Swapping residues in a nanobody against RimP

The target is ribosome maturation factor RimP from Bacteroidales: MINREDMKKCAEQVLAGTGRLFLVDIEISKDNNIDITIESDKDSVTIDDCIWLSGVIGERFDRDMEDYELTVGSAGLDSPFKVPGQYAKAVGSMVEVKLKGGKKITGKLLQADEDGITLDYERLESAEGKKRKIRTEVTEKFGFETVNSVKYHISFE

The starting nanobody, numbered sequentially along its chain like the target, is: QVQLQESGGGLVQAGGSLRLSCAASGRTSSIYLYGWFRQAPGKEREFVAAILTVNGSKYDADSVKGRFAISRDNAKNTVYLQMNSLKPEDTAVYYCAAEASSPSEDEPGDPAYWGQGTQVTVSS

Co-folded model of the target and the binder:
Amino acid sequence: MINREDMKKCAEQVLAGTGRLFLVDIEISKDNNIDITIESDKDSVTIDDCIWLSGVIGERFDRDMEDYELTVGSAGLDSPFKVPGQYAKAVGSMVEVKLKGGKKITGKLLQADEDGITLDYERLESAEGKKRKIRTEVTEKFGFETVNSVKYHISFE
Amino acid sequence: QVQLQESGGGLVQAGGSLRLSCAASGRTSSIYLYGWFRQAPGKEREFVAAILTVNGSKYDADSVKGRFAISRDNAKNTVYLQMNSLKPEDTAVYYCAAEASSPSEDEPGDPAYWGQGTQVTVSS
Repeated sequence: MINREDMKKCAEQVLAGTGRLFLVDIEISKDNNIDITIESDKDSVTIDDCIWLSGVIGERFDRDMEDYELTVGSAGLDSPFKVPGQYAKAVGSMVEVKLKGGKKITGKLLQADEDGITLDYERLESAEGKKRKIRTEVTEKFGFETVNSVKYHISFE
Repeated sequence: QVQLQESGGGLVQAGGSLRLSCAASGRTSSIYLYGWFRQAPGKEREFVAAILTVNGSKYDADSVKGRFAISRDNAKNTVYLQMNSLKPEDTAVYYCAAEASSPSEDEPGDPAYWGQGTQVTVSS
């Protein structure tokens, strides 16, 4: 059986050497079907990036010693962020934030750090002395302990 | 507020190439996402490709990965779809789409803008 932590460490080291690619996720099934997800810190993962990483992994984890199927791909735009690099890349973009407790906020991601995210969004607030509501722009930091997920805001689906 | 106009469609033989263009006009500064969709006769509209305006990240549908490439010219507010190695299965009306930001705590829908579509026909 392929050791997930060995393959993860290998992928992280190799990707770090590129200066642009980073590991998002690695999943290994009981049948040794391996899915590695990567992303670029500036633009898009290319097919050549995927072929290259597949080759490096194949050299270090010999299929003659233990058989496996390897797929390398990029994270989808509709996938929740899993690693700090995805948050960093998304700064300036529109994101959907699902808070614990179920509230969903759509806004511009201004900053992400180890403690949480800072979001710029509009909130409906009551005008003083009136029943109608107005849209108020707010800037708010959400600690990760209050956040269920963050992903790009895409409404095409 | 935003108008999208596709061009570049036409008839092409299998194995050939076409480049679709989508010119955006109006209040384009709020657009954060451009996309291409297609609809073949008797099928539902399907996603083809998308590009984020801020960081240039792209996403392609599996059916066109390696063959189609979305790109954007910021100076002209124009989005392109380069289509290579065309197959008869790629025959469809191709639509340009855009999403403009509308930040909200309560999820009001962002305006989606759609072009009129351009026909691509790939003959065998």

All structures and outcomes here are computed predictions, not laboratory measurements.

Trial 1 makes the nanobody swaps Gly56Asp + Glu99Ala + Pro103Glu + Glu107Asp. Beforehand, Gly56 grazes target Ser44, Glu99 contacts target Ser155 and Phe156, Pro103 rests on target Met94 and Tyr121, and Glu107 forms a salt bridge with target Lys104. This variant is predicted to bind about the same, so the start remains the working design. The backbone of Asp56 hydrogen-bonds to target Ser44, but the salt bridge disappears and Glu103 sits near the like charges of target Asp120 and Glu137. Gains and losses may cancel.

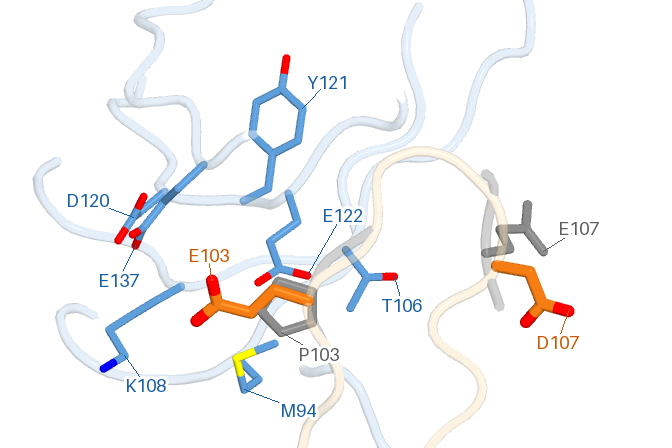
Pro103Glu + Glu107Asp, with old side chains gray, new ones orange, and target residues including Met94, Asp120 and Glu137 blue. The close-ups each come from a single predicted structure, whose polar contacts are dashed; only those that persist from model to model count as bonds in the text.

Trial 2 is Ser57Tyr + Ala98Glu + Glu99Trp + Glu107Trp. Ser57 in CDR2 hydrogen-bonds to target Lys89, while in CDR3, Ala98 and Glu99 lie by target Phe156 and Glu107 pairs with target Lys104. Predicted affinity decreases sharply relative to the working design. No reliable pose emerges, perhaps because bulky aromatics replace three polar contacts.

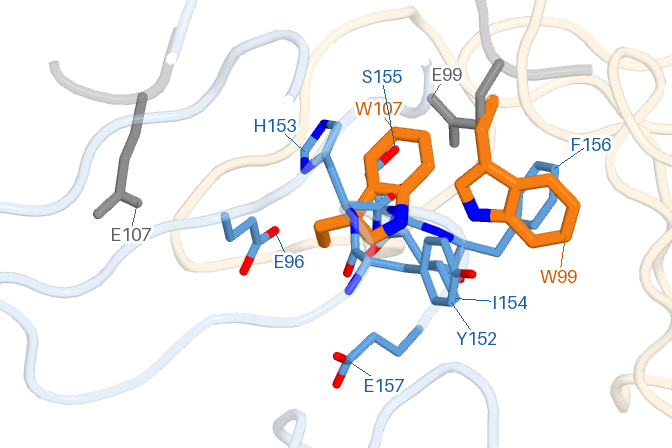
Glu99Trp + Glu107Trp laid onto the earlier pose, with target Tyr152 through Glu157.

Trial 3 is Tyr32Asp + Lys58Asn. Tyr32 in CDR1 lies against target Met94 and His153, hydrogen-bonding to the latter's backbone, and Lys58 contacts target Ser44. In this binder, the pair reduces predicted binding. The variant's placement is uncertain, but losing an aromatic ring that covers target surface is a plausible cost.

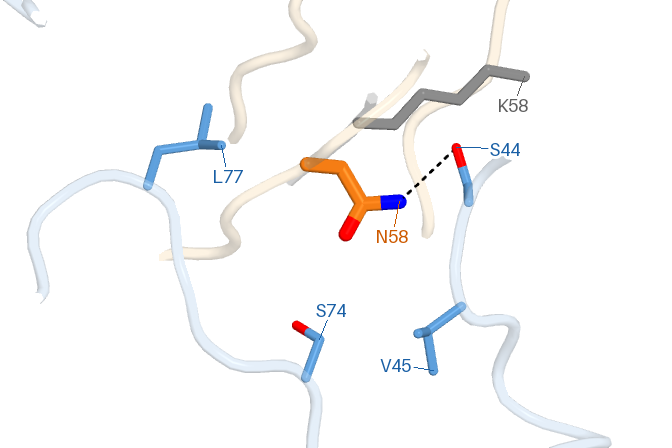
Lys58Asn, with target Ser44 and Leu77.

Trial 4 makes one CDR3 swap, Ser104Asp, where the serine shares a backbone hydrogen bond with target Thr106. The variant is expected to bind worse. Its pose is unresolved, and the old contact, which involves no side chain, does not explain the loss.

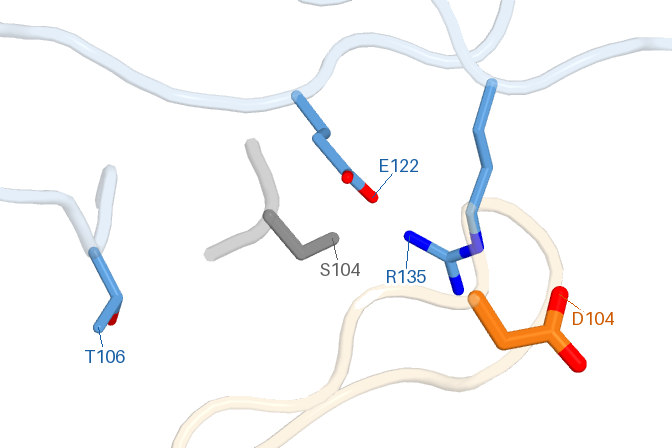
Ser104Asp laid onto the earlier pose, with target Thr106, Glu122 and Arg135.

Trial 5 is Asp110Asn, at a CDR3 residue that hydrogen-bonds to target His153. Computed affinity is maintained, and the swap is not carried forward. Asn110 makes the same bond, suggesting that this contact does not need a negative charge.

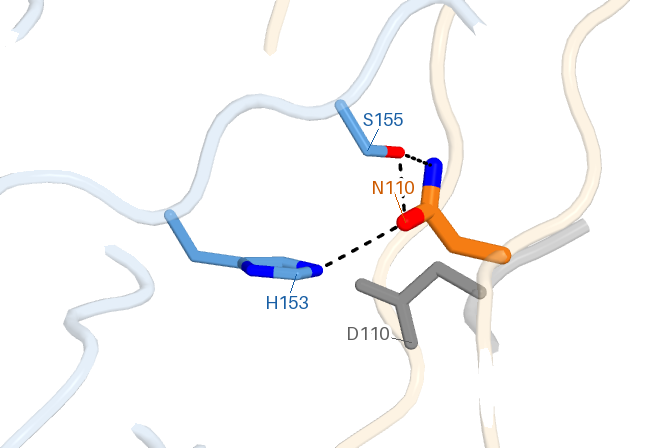
Asp110Asn, with target His153 and Ser155.

Trial 6 is Leu52Trp + Ser57Gln + Ser104Trp. Leu52 in CDR2 nestles against target Leu77 and Tyr152, while Ser57 and Ser104 bond to target Lys89 and Thr106, respectively. Together the swaps greatly reduce modelled binding. The complex cannot be placed with confidence; tryptophan may be too large for the leucine's space, though no swap is isolated.

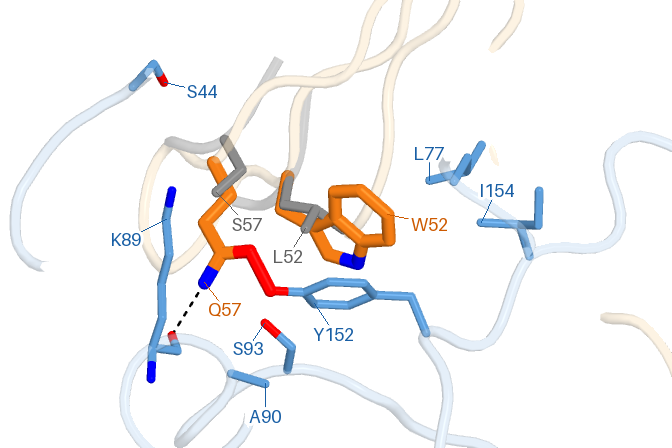
Leu52Trp + Ser57Gln, with target Leu77, Lys89 and Tyr152.

Trial 7 is Ser57Leu + Glu99Thr + Ser104Asp. The old residues hydrogen-bond to target Lys89, Ser155 and Thr106, respectively. This variant is predicted to bind better and becomes the working design. The pose shifts: Leu57 meets target Leu77 and Tyr152, Thr99 bonds to the backbone of target Ser155, the Asp104 backbone bonds to target Arg135, and framework Trp114 reaches target Phe156. Added hydrophobic packing may outweigh lost contacts with target Met94. Ser104Asp is unfavorable alone, so its companions apparently offset or alter its effect.

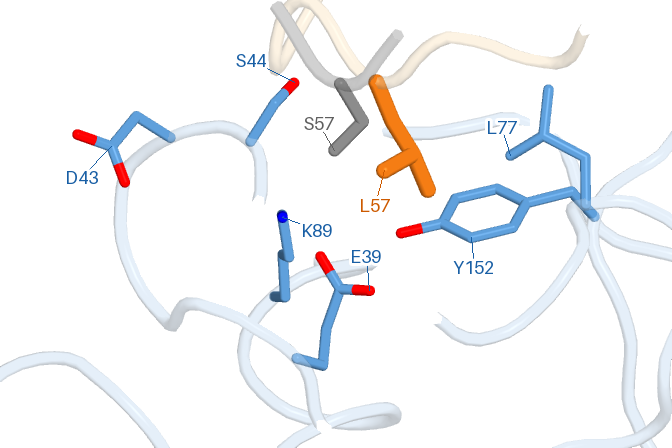
Ser57Leu, with target Leu77, Lys89 and Tyr152.

Trial 8 is Leu33Lys + Ala97Leu + Ala98Leu. Leu33 in CDR1 presses against target Ile154 and Phe156, a ring that Ala97 also contacts and Ala98 skims. Expected affinity falls steeply. There is no dependable pose, but burying a charge and adding bulk around this hydrophobic patch could both be costly.

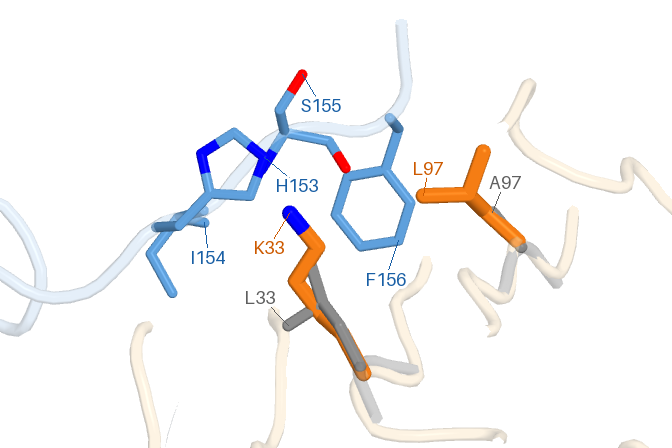
Leu33Lys + Ala97Leu laid onto the earlier pose, with target Ile154 and Phe156.

Trial 9 is Tyr34Arg + Leu52Lys + Thr99Ile. Tyr34 brushes target Phe156, Leu52 rests on target Tyr152, and Thr99 bonds to the backbone of target Ser155. These swaps greatly reduce predicted binding and leave the pose uncertain. They probably put charges beside aromatic surfaces, and isoleucine lacks threonine's hydrogen-bonding hydroxyl.

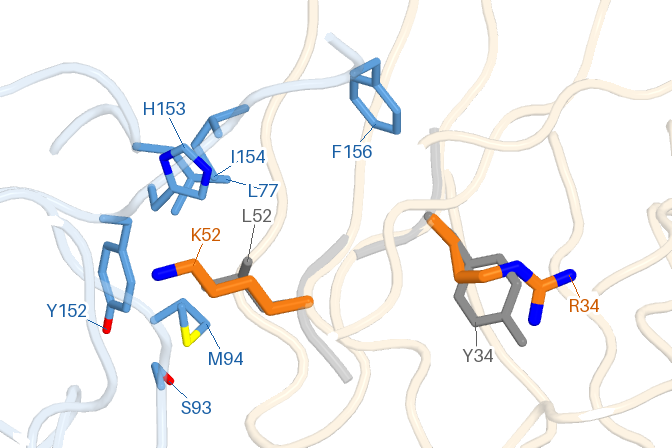
Leu52Lys + Tyr34Arg laid onto the earlier pose, with target Tyr152, Ile154 and Phe156.

Trial 10 is Leu33Arg + Asn55Arg + Lys58Arg + Ala97Lys. Leu33 and Ala97 contact target Phe156, Asn55 hydrogen-bonds to target Lys89 and Tyr152, and Lys58 grazes target Ser44 and Leu77. The variant is computed to bind far worse, with no trustworthy pose. Long, positive side chains again seem ill suited to the hydrophobic patch, and replacing the asparagine may add to the cost.

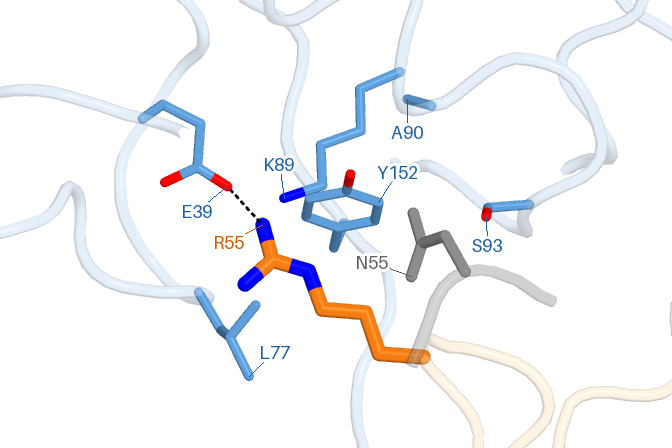
Asn55Arg, with target Lys89, Ser93 and Tyr152.

Trial 11 is Leu33Ile + Ser101Arg. Leu33 sits on target Ile154 and Phe156, while Ser101 in CDR3 has no lasting contact. Predicted affinity increases, and both swaps enter the working design. Ile33 keeps the same partners, whereas Arg101 lies along target Met94 and forms salt bridges with target Glu122 and Glu137. Reaching this acidic patch is the likelier source of the gain, although the swaps are not tested separately.

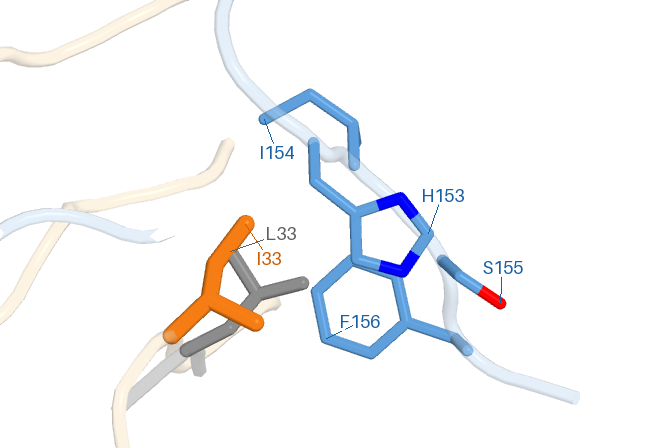
Leu33Ile, with target Ile154 and Phe156.

Trial 12 is Val54Ala, at a CDR2 residue resting on target Gly92. This swap boosts modelled binding and is kept. Ala54 touches both Gly92 and Ser93 of the target, so the smaller side chain probably lets the loop settle closer.

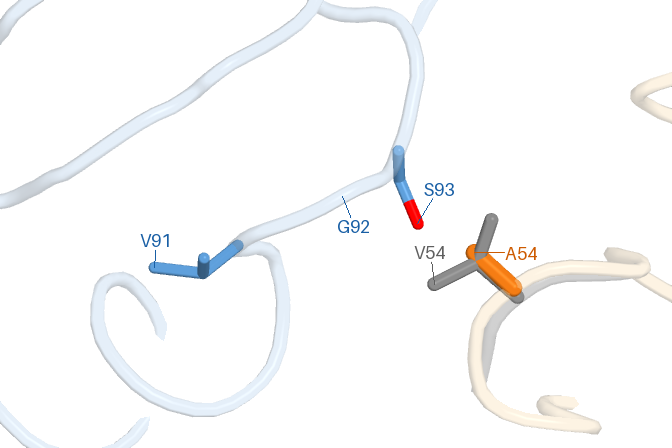
Val54Ala, with target Val91, Gly92 and Ser93.

Trial 13 is Leu52Met + Tyr59Arg + Arg101Tyr + Glu107Lys. Leu52 contacts target Tyr152, Tyr59 covers target Gly76 and Leu77, Arg101 pairs with target Glu122 and Glu137, and the Glu107 backbone bonds to target Arg135. The variant is expected to bind worse. Met52 keeps its partner and Arg59 gains a salt bridge with target Asp78, but Tyr101 loses both of arginine's bridges and Lys107 makes no stable contact. One new charge pair apparently cannot repay the losses along CDR3.

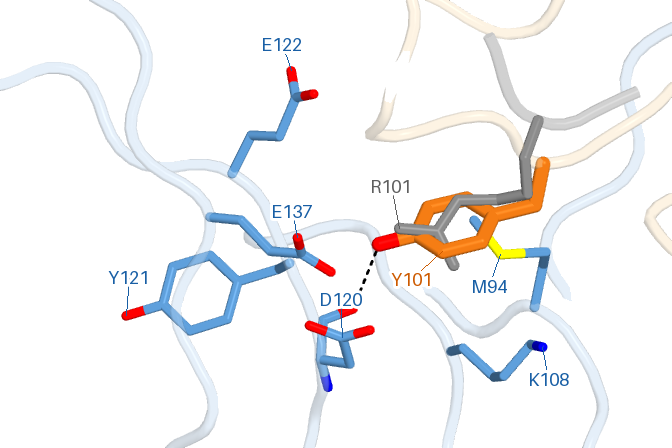
Arg101Tyr, with target Met94, Glu122 and Glu137.

Trial 14 is Pro103Asp + Ala112Val, both in CDR3. Pro103 has no consistent partner, and Ala112 lies against target Phe156 and Glu157. Computed affinity holds about level, so the working design stays. Val112 keeps the same partners and Asp103 finds none. Elsewhere, Glu105 gains a salt bridge with target Lys130 while Arg101 loses one with target Glu137, among changes that may balance out.

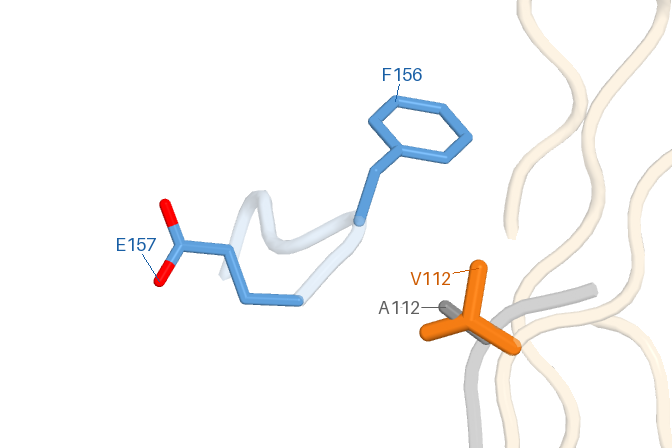
Ala112Val, with target Phe156 and Glu157.

Trial 15 is Ile33Ala + Pro103Asp + Pro108Leu + Pro111Val. Ile33 contacts target Ile154 and Phe156, Pro108 skims target Arg135, and the other two prolines have no regular partners. The combination boosts predicted binding and becomes the working design. Leu108 spreads over target Glu122, Arg123, Leu124 and Arg135, and the Asp103 backbone bonds to that last arginine. Ala33 retains only faint contact and Val111 makes none that lasts, but Tyr32 gains hydrogen bonds to target His153 and Ser155. The leucine's broad packing is a plausible contributor, though all four swaps share the result.

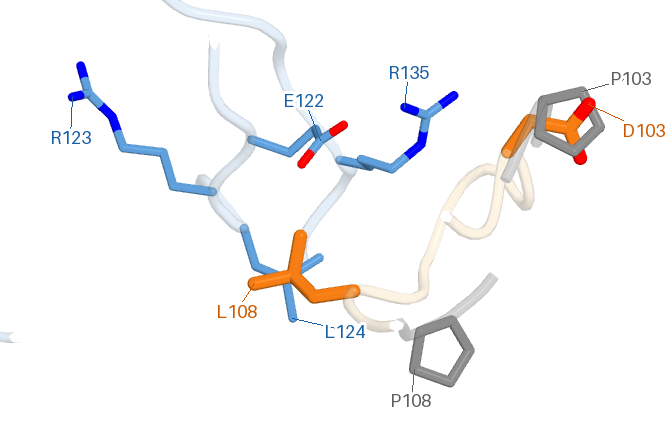
Pro108Leu + Pro103Asp, with target Glu122, Arg123, Leu124 and Arg135.

Trial 16 is Ala98Pro + Thr99Glu + Leu108Tyr. Ala98 brushes target Phe156, Thr99 engages target Ser155 and Phe156, and Leu108 covers the patch around target Leu124. Modelled affinity decreases greatly. Glu99 and Tyr108 both make hydrogen bonds, although Tyr108 covers fewer target residues and Tyr32 loses its bond to target Ser155. The contacts hardly explain so large a drop; proline may strain the base of CDR3.

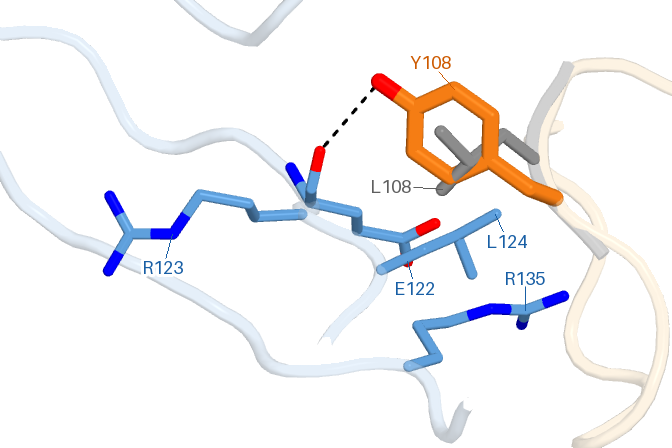
Leu108Tyr, with target Glu122, Leu124 and Arg135.

Trial 17 is Asn55Ser + Leu108Pro. Asn55 hydrogen-bonds to target Lys89, Ser93 and Tyr152, while Leu108 spans target Glu122 through Leu124 and Arg135. In this binder, the pair reduces expected binding. Ser55 only grazes the asparagine's partners, and Pro108 keeps just target Leu124. Both replacements seem too short to preserve the contacts.

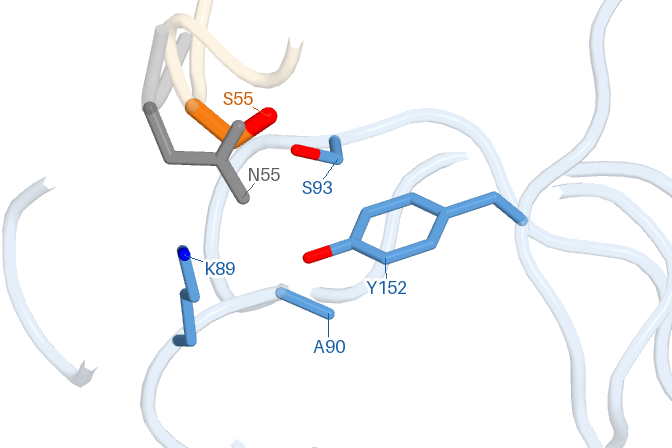
Asn55Ser, with target Lys89, Ser93 and Tyr152.

Trial 18 is Tyr34Trp + Ala98Ile + Thr99Asn. Tyr34 and Ala98 lightly touch target Phe156, and Thr99 engages target Ser155 and Phe156. This variant is predicted to bind worse. The new residues keep much the same contacts, but Tyr32 loses its bond to target Ser155 and Arg101 its salt bridge with target Glu122. The extra bulk may displace neighboring loops.

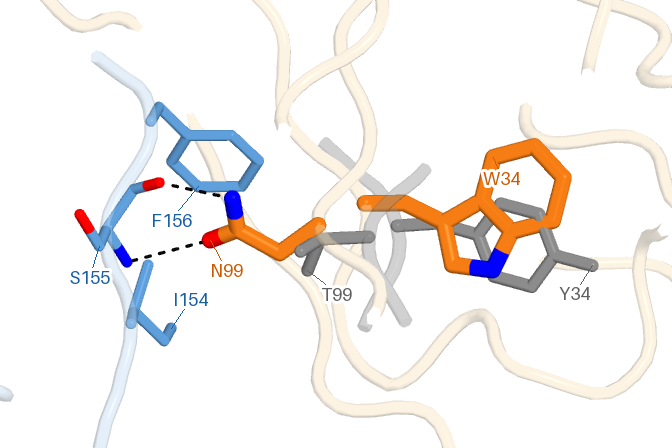
Thr99Asn + Tyr34Trp, with target Ile154, Ser155 and Phe156.

The best design is the one from trial 15, predicted to bind far better than the start, with a confidently modelled interface. It carries Leu33Ala + Val54Ala + Ser57Leu + Glu99Thr + Ser101Arg + Pro103Asp + Ser104Asp + Pro108Leu + Pro111Val.

Its sequence is: QVQLQESGGGLVQAGGSLRLSCAASGRTSSIYAYGWFRQAPGKEREFVAAILTANGLKYDADSVKGRFAISRDNAKNTVYLQMNSLKPEDTAVYYCAATARSDDEDELGDVAYWGQGTQVTVSS

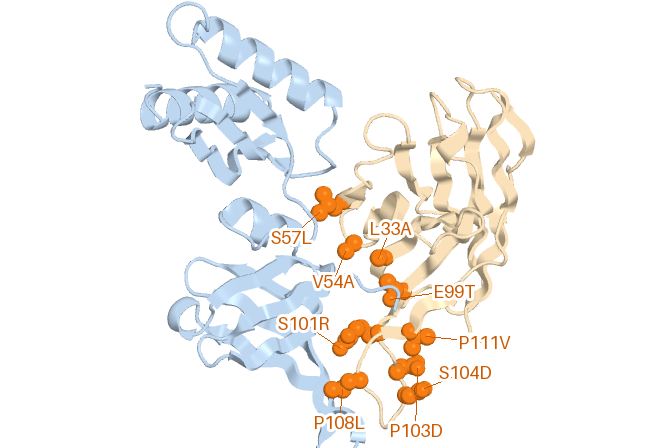
The final complex, with the target pale blue, the binder pale orange, and side chains that differ from the start as orange spheres.

The predictions favor a binder that surrounds target Phe156 with uncharged residues: aromatic Phe37 and Trp114 from the framework, and compact Ala97, Thr99 and Ala112 from CDR3. Nearby, binder Tyr32 supplies a ring and hydrogen bonds around target His153, and position 110 accepts aspartate or asparagine. In CDR2, they favor leucines at 52 and 57 against target Tyr152, a small residue at 54, a hydrogen-bonding asparagine at 55, and Tyr59 over target Leu77. Along CDR3, they favor arginine at 101 beside target Glu122 and leucine at 108 against target Leu124, with the backbone of 103 to 105 bonding to target Arg135 and Asp106 pairing with target Arg132.

The predictions disfavor combinations that put positive charge at binder positions 33, 52 or 97, replace Ala98 with a larger residue or proline, or remove Tyr32, Asn55, Arg101 or Leu108. These warnings come from grouped swaps, so they are firmer for the combinations than for any single position.